User: The target is a bacterial S1 motif domain-containing protein.

Target sequence: MTYIFVDFEGYKYWIEVNDEGTALRQVTIDENNITSISCLEPCLADQYVDTENDCEIISKDEFEKVWENAVLPYRKIWNTEKLKYKKGQNISGIIKYFYPQGAVLDLNNGYGCMNIENCREKPLYPGYSVSGIISGYDEKNMWILIENCELEQS

Starting minibinder: SEEERARDIHERFEEAKDEFLESVPESVGNKEEVREKIADAEERFEELYEEAKENLDPEGVYRLSVRKNYFDWLLKKFKRKYLG

Computed backbone of the complex, before any changes:
Amino acid sequence: MTYIFVDFEGYKYWIEVNDEGTALRQVTIDENNITSISCLEPCLADQYVDTENDCEIISKDEFEKVWENAVLPYRKIWNTEKLKYKKGQNISGIIKYFYPQGAVLDLNNGYGCMNIENCREKPLYPGYSVSGIISGYDEKNMWILIENCELEQS
Amino acid sequence: SEEERARDIHERFEEAKDEFLESVPESVGNKEEVREKIADAEERFEELYEEAKENLDPEGVYRLSVRKNYFDWLLKKFKRKYLG
């Protein structure tokens, strides 16, 4: 895992990048000081991230501080709402957007993440309603993890 | 082939994105022109996305969806910057 900072064209980016150059978490601050967080909106870099050029390498601790400051307003709600979602339950959500990790789902009172294999093998698209089985929690992204997703018939 | 169709659609998506990004700064100060360029870009990307759903396998559409979601977020930021 490599952590980078980029200041480019009035935008500031803090990016967590895996060994394959795929962005996994990102905080973006625009020129008006408005923060976008990859776990809550689709601001994650969508292509290979070159960590060897035109960026500053930062520590994991520096990235984590920026990330935790950005998500802080949502942590209390997350800790309360996740208790309503138990492993093994069937749940429905609407596909919002696709990430390298999988598809982010709107669950009404929170967000989920659908397994990446579902994204690659099934004709499931943004706006579709899906159902699946709760498999756990992604504490870093504040996502309910969901597997075995299938298109819901309307 | 499937790979050739996927490369063609993704390349045309990237070309449309690059063209838009290069063209919007030329219209700073003309909100109606900026509004038109954003609307045209949105239409082009929706057309490419629908073409992908018709012609690519789920993995191909998934990869384009990742790029489209990021670009839709970027358009939202441009609307704030240039249209208020």
């Amino acid at each position: 895992m490599t952590y980078i900072f980029v200041d480019f064209e009035g935008y500031k980016y803090w990016i967590e990048v895996n060994d394959e150059g795929t962005a996994l978490r990102q905080v973006t601050i625009d020129e008006n000081n408005i923060t976008s967080i990859s776990c809550l909106e689709p601001c994650l870099a969508d292509q290979y991230v070159d960590t060897e050029n035109d960026c500053e390498i930062i520590s994991k601790d520096e990235f984590e501080k920026v990330w935790e400051n950005a998500v802080l307003p949502y942590r209390k709600i997350w800790n309360t709402e996740k208790l309503k979602y138990k492993k093994g339950q069937n749940i429905s959500g609407i596909i919002k957007y696709f990430y390298p990790q999988g598809a982010v789902l709107d669950l009404n009172n929170g967000y989920g993440c659908m397994n990446i294999e579902n994204c690659r093998e099934k004709p499931l698209y943004p706006g579709y309603s899906v159902s699946g089985i709760i498999s756990g929690y992604d504490e870093k992204n504040m996502w309910i993890l969901i597997e075995n997703c299938e298109l819901e018939q309307s | 082939s499937e790979e050739e169709r996927a490369r063609d659609i993704h390349e045309r998506f990237e070309e449309a994105k690059d063209e838009f990004l290069e063209s919007v700064p030329e219209s700073v100060g003309n909100k109606e022109e900026v509004r038109e360029k954003i609307a045209d870009a949105e239409e082009r990307f929706e057309e490419l996305y629908e073409e992908a759903k018709e012609n690519l396998d789920p993995e191909g559409v998934y990869r384009l969806s990742v790029r489209k979601n990021y670009f839709d977020w970027l358009l939202k930021k441009f609307k704030r910057k240039y249209l208020g």

All structures and binding outcomes here are predicted, not measured.

Does Tyr70 to Arg weaken this binder's hold on the target?

Advisor: Yes, binding is predicted to weaken. Tyr70, on binder helix 3, lies against the target's loop residues Cys43, Leu44 and Asp46. With Arg, no reliable pose emerges. A flexible, charged chain probably replaces the flat ring poorly.

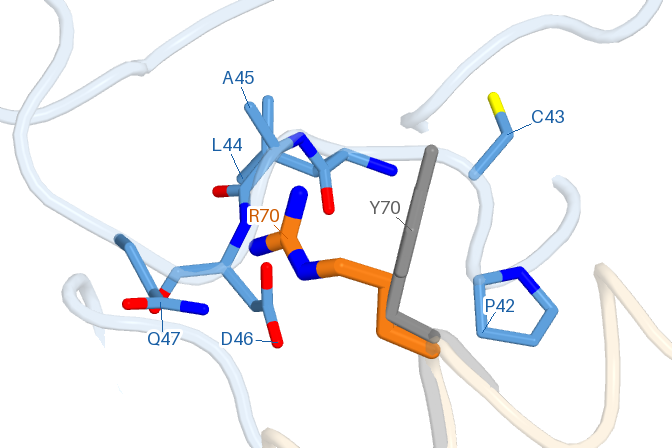
Tyr70 to Arg, overlaid on the earlier pose near Cys43, Leu44 and Asp46 (old side chain gray, new orange, target blue). In every panel, a dashed line is a polar contact in that particular model; the text goes by what most predictions agree on, which may be fewer bonds.

User: I'm thinking about Glu59 to Asp. Worth it?

Advisor: Probably, yes: a gain in binding is predicted. This helix 3 residue keeps its packing and backbone hydrogen bond with target Arg120, and adds a salt bridge to it, which may contribute. Asp59 is carried forward.

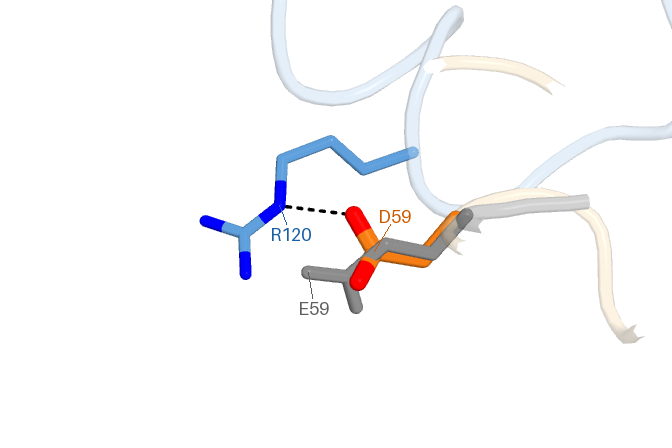
Glu59 to Asp beside target Arg120.

User: With Asp59 in place, is the Tyr70 to Arg variant worse than the best design so far?

Advisor: Yes, its predicted binding is worse. Arg reaches target Ala45 and Asp46 but gives up Cys43 and Leu44, while binder Tyr62 loses target Tyr99. The ring seems to cover this loop better.

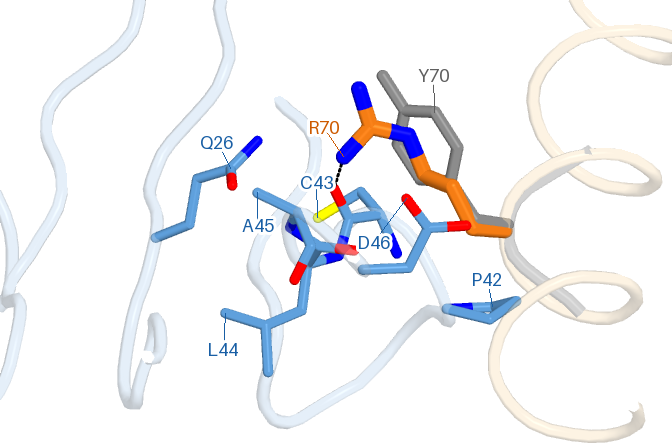
Tyr70 to Arg near target Cys43, Leu44, Ala45 and Asp46.

User: True or false: Tyr62 to Asp would favor binding.

Advisor: False; it is predicted to disfavor binding heavily. Tyr62, on helix 3, nestles among target Phe98, Tyr99, Ile116, Cys119 and Arg120, hydrogen bonding to the backbone of Tyr99 and Pro100. Asp yields no dependable pose, plausibly because it puts a short, charged group in a largely hydrophobic pocket.

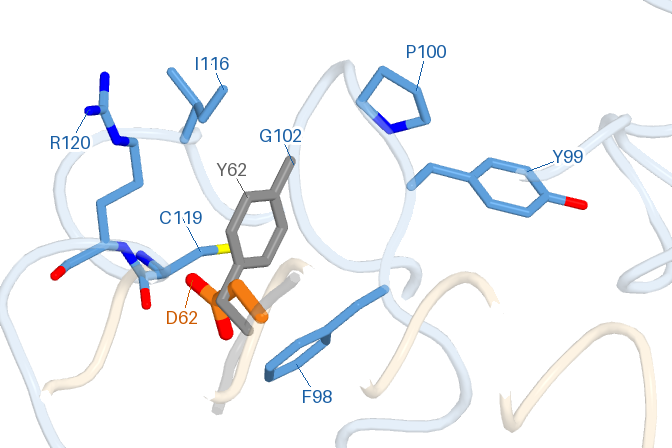
Tyr62 to Asp, overlaid on the earlier pose near target Phe98, Tyr99 and Ile116.

User: Does Ser65 to Gly make the binder weaker?

Advisor: No, stronger in the prediction, so Gly65 stays. Ser on helix 3 rests against target Phe98, whereas Gly only grazes it. Removing the side chain might give that ring room, but the contacts don't explain the gain.

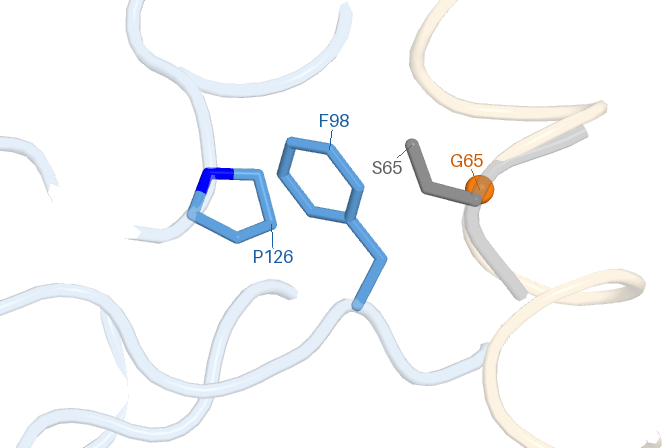
Ser65 to Gly near target Phe98 and Pro126.

User: Is changing Asp59 back to Glu worthwhile?

Advisor: Not for binding; little change is expected, and Asp stays. Glu loses the salt bridge to target Arg120 but retains the packing and backbone hydrogen bond. That bridge therefore looks dispensable here.

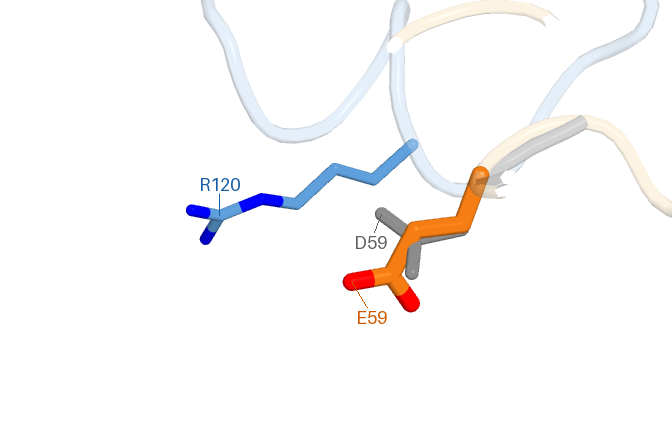
Asp59 to Glu beside target Arg120.

User: Is a variant with Tyr62 to Val, Gly65 to Val and Lys81 to Asn worse than the best design so far?

Advisor: Yes, far worse by prediction, with no trustworthy pose. The mutations remove the pocket-filling ring, add bulk beside target Phe98, and shorten the helix 3 residue touching target Glu31. Losing Tyr62 is a likely cause, but this trial cannot separate them.

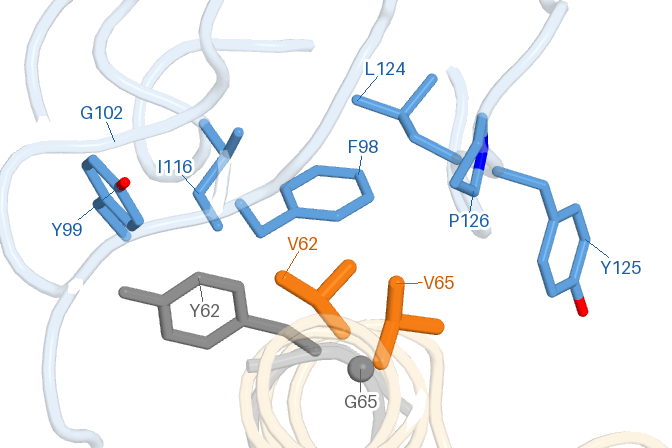
Tyr62 to Val and Gly65 to Val near target Phe98, Tyr99 and Ile116.

User: True or false: Asn69 to Met would favor binding.

Advisor: False; a large loss is predicted. Asn69, on helix 3, touches target Pro42 and Tyr97 and hydrogen bonds to Phe98's backbone. Met trades these for packing against Phe98 and Pro126, and binder Tyr62's contacts shift. The target's strand apparently prefers a compact hydrogen-bonding partner.

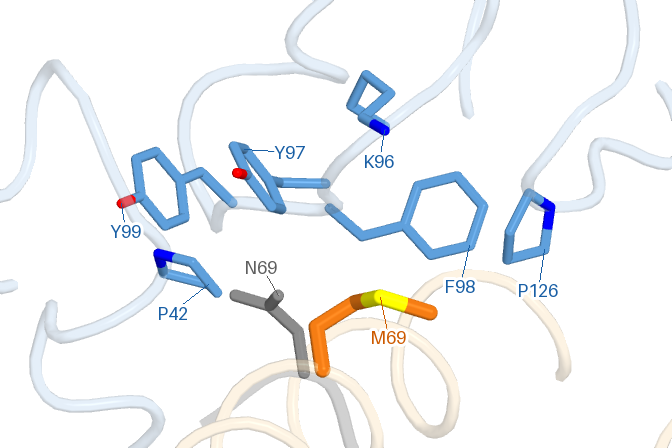
Asn69 to Met near target Pro42, Tyr97, Phe98 and Pro126.

User: Does Trp73 to Phe weaken binding?

Advisor: No, predicted binding is about unchanged, and Trp stays. Phe on helix 3 loses target Thr28, Ser36 and the hydrogen bond to Glu41, yet sits against Glu41, Pro42 and Cys43. An aromatic ring on this loop may be enough.

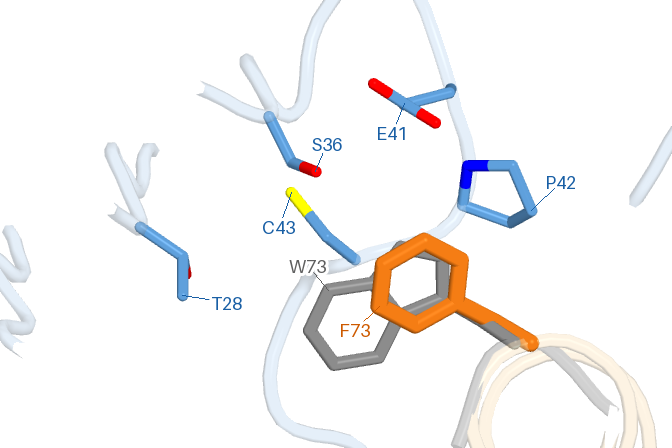
Trp73 to Phe near target Thr28, Ser36, Glu41, Pro42 and Cys43.

User: What about Val66 to Ile? Worth it?

Advisor: Probably; binding is predicted to improve, and Ile66 is kept. This helix 3 position holds target Phe98 and Tyr99 while exchanging Pro100 for Asp46, and binder Trp73 adds packing against target Glu41. The extra carbon may fill the space between those target segments.

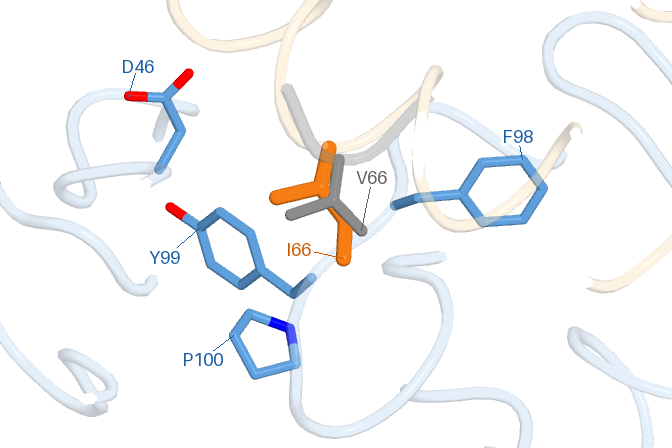
Val66 to Ile among target Asp46, Phe98, Tyr99 and Pro100.

User: Is the Leu48 to Ile variant worse than the best design so far?

Advisor: No, it is predicted to be equivalent, so Leu remains. Neither side chain at this helix 2 position makes lasting contact with the target.

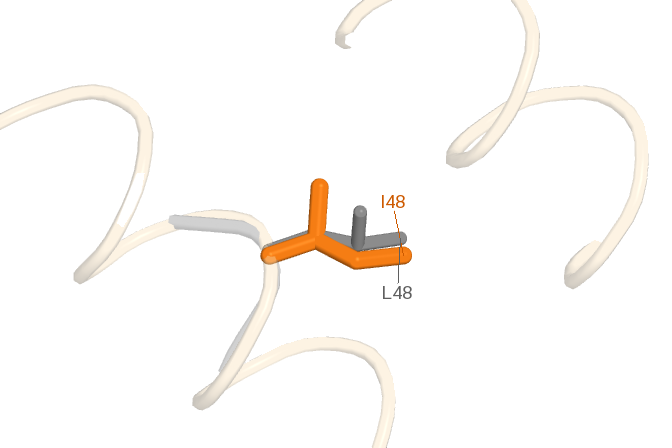
Leu48 to Ile, with no target residue close enough to draw.

User: True or false: Asp59 to Glu, Asn69 to Ser and Tyr70 to Arg would together favor binding.

Advisor: False; predicted binding falls. Glu59 pairs with target Arg120, and Ser69 preserves the hydrogen bond to target Phe98. Arg70 forms a salt bridge with target Asp46 and a hydrogen bond to Leu44's backbone, but loses packing against Cys43 and Leu44. Given its earlier results, Arg70 is the likeliest cause.

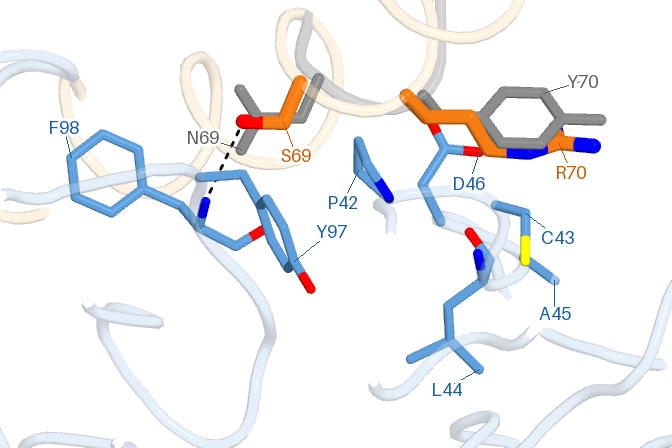
Tyr70 to Arg and Asn69 to Ser near target Leu44, Asp46 and Phe98.

User: Do Lys53 to Ser, Asp59 to Tyr and Asn69 to Asp weaken the binder?

Advisor: Yes, greatly in the prediction, and no convincing pose remains. Lys53 on helix 2 leans on target Tyr125, Asp59 pairs with target Arg120, and Asn69 bonds to target Phe98's backbone. Unlike Asn, charged Asp cannot donate a side-chain hydrogen bond, but any of these mutations could be responsible.

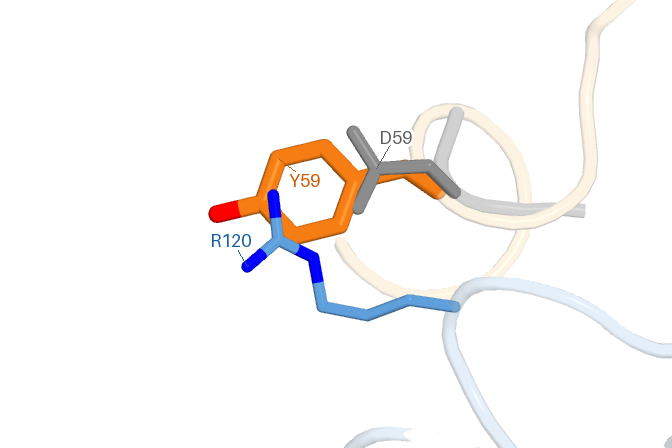
Asp59 to Tyr, overlaid on the earlier pose beside target Arg120.

User: I'm considering Tyr62 to Asp, Lys77 to Leu and Lys81 to Arg. Worth it?

Advisor: Probably not; predicted binding drops sharply, without a credible pose. Leu77 on helix 3 cannot keep the salt bridge to target Asp30, while Arg81 replaces a residue only brushing target Glu31. Asp62 alone already causes a large drop, so it could account for this one.

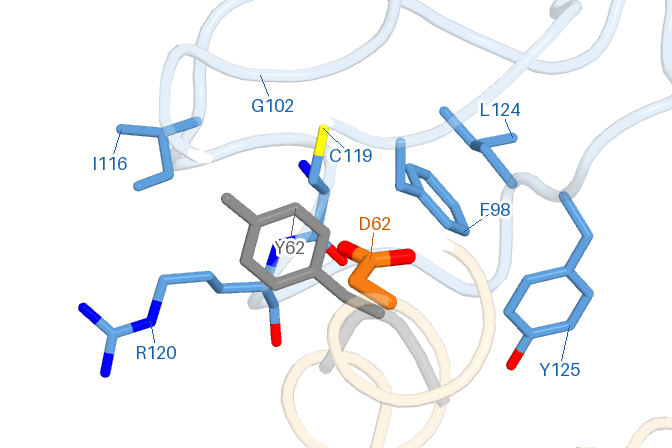
Tyr62 to Asp, overlaid on the earlier pose near target Phe98, Ile116 and Cys119.

User: Is a variant with His10 to Phe, Lys53 to Met and Asn69 to Ser worse than the best design so far?

Advisor: No, it is predicted to be better, and all three carry forward. Position 10, on helix 1, stays off the target. Met53 extends its packing from target Tyr125 to Pro123 and Leu124, and Ser69 keeps Asn's contacts with target Tyr97 and Phe98. Binder Glu46 and Tyr49 gain hydrogen bonds to target Tyr125 and Leu124's backbone, respectively. Helix 2 may sit more snugly, though no single mutation can take the credit.

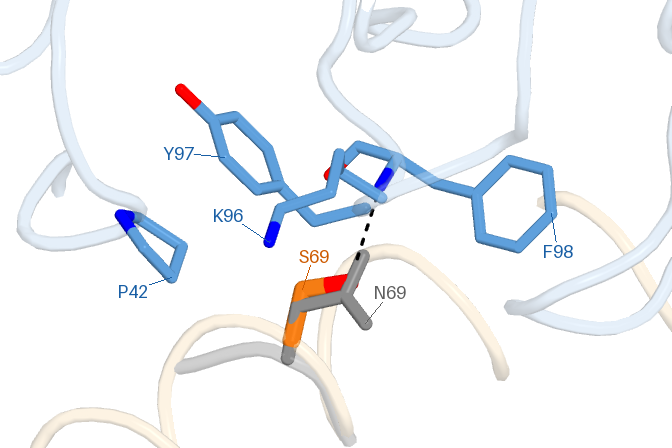
Asn69 to Ser near target Tyr97 and Phe98.

User: True or false: Arg80 to Lys would favor binding.

Advisor: False; binding is expected to be unaffected, and Arg stays. Near the end of helix 3, it only skims target Ile34, so Lys losing that contact probably costs little.

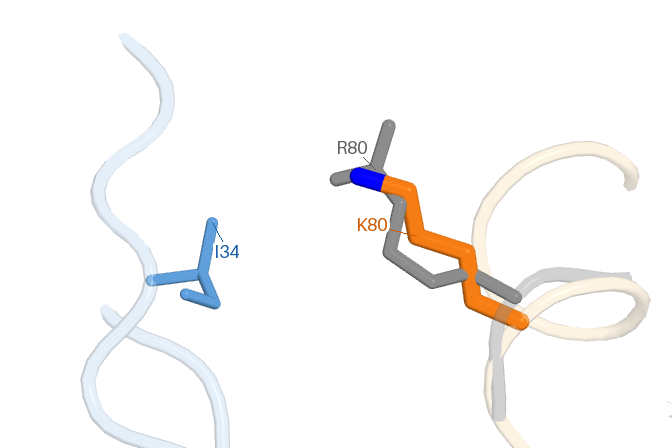
Arg80 to Lys near target Ile34.

User: Do Tyr49 to Glu, Glu50 to Met and Lys77 to Leu weaken binding?

Advisor: No, predicted binding is about the same, and none is kept. On helix 2, Glu49 gives up target Leu124 and Pro126 but hydrogen bonds to Tyr125, while Met50 loses a faint touch on Tyr125. Leu77 loses the salt bridge to target Asp30. Gains elsewhere, such as binder Val61 against target Tyr125, may compensate.

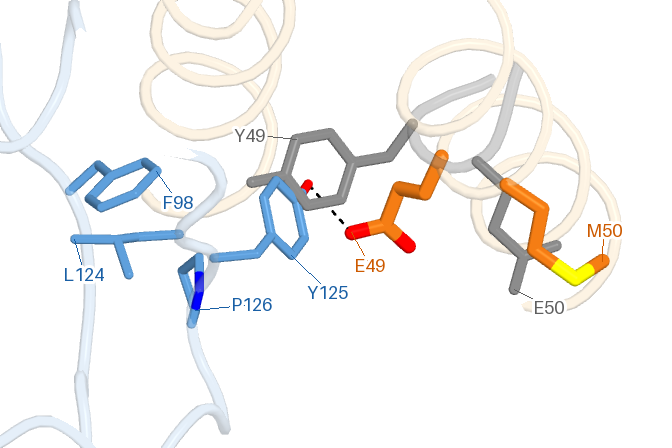
Tyr49 to Glu and Glu50 to Met near target Leu124, Tyr125 and Pro126.

User: Is Glu14 to Asn worth making?

Advisor: Not for binding; no real change is expected, so Glu stays. Asn on helix 1 drops the hydrogen bond to target Gln47, and binder Ile66 loses target Asp46. Both contacts seem expendable here.

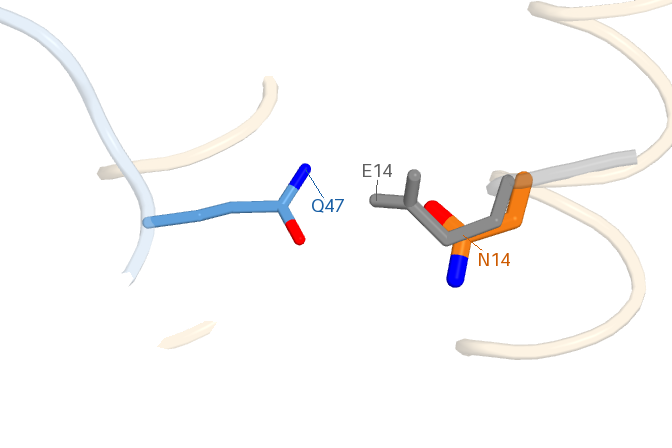
Glu14 to Asn near target Gln47.

User: Which design is best overall, and what does this target want?

Advisor: The design with Phe10, Met53, Asp59, Gly65, Ile66 and Ser69 has a confidently modelled interface and far better predicted binding than the start.

Final sequence: SEEERARDIFERFEEAKDEFLESVPESVGNKEEVREKIADAEERFEELYEEAMENLDPDGVYRLGIRKSYFDWLLKKFKRKYLG

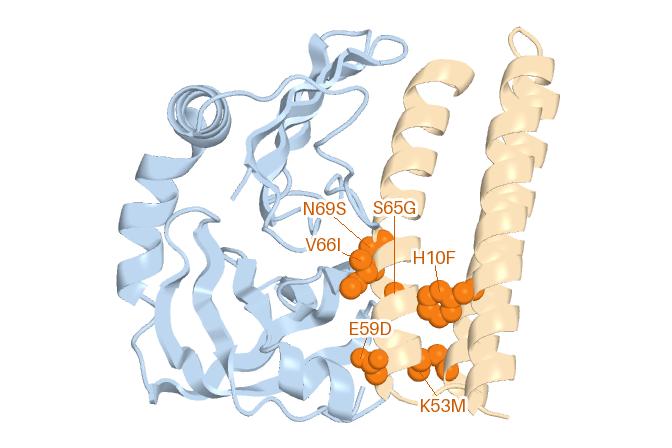
The final complex, target pale blue and binder pale orange, with side chains that differ from the start as orange spheres.

The predictions favor an interface carried by binder helix 3, with Tyr62 in the pocket by target Phe98 and Cys119, and Tyr70 across target Cys43 to Asp46. Between them, they favor Gly65, hydrophobic Ile66, and a small, neutral hydrogen-bonding residue at 69, either Asn or Ser. Position 73 accepts Trp or Phe, and either acid at 59 can face target Arg120. Met53 along target Pro123 to Tyr125 is supported only in combination, and binder Glu14 and Arg80 appear to matter little.

The predictions argue against replacing Tyr62 with Asp, placing Met at 69, or trading Tyr70's ring for Arg, even when that brings a salt bridge.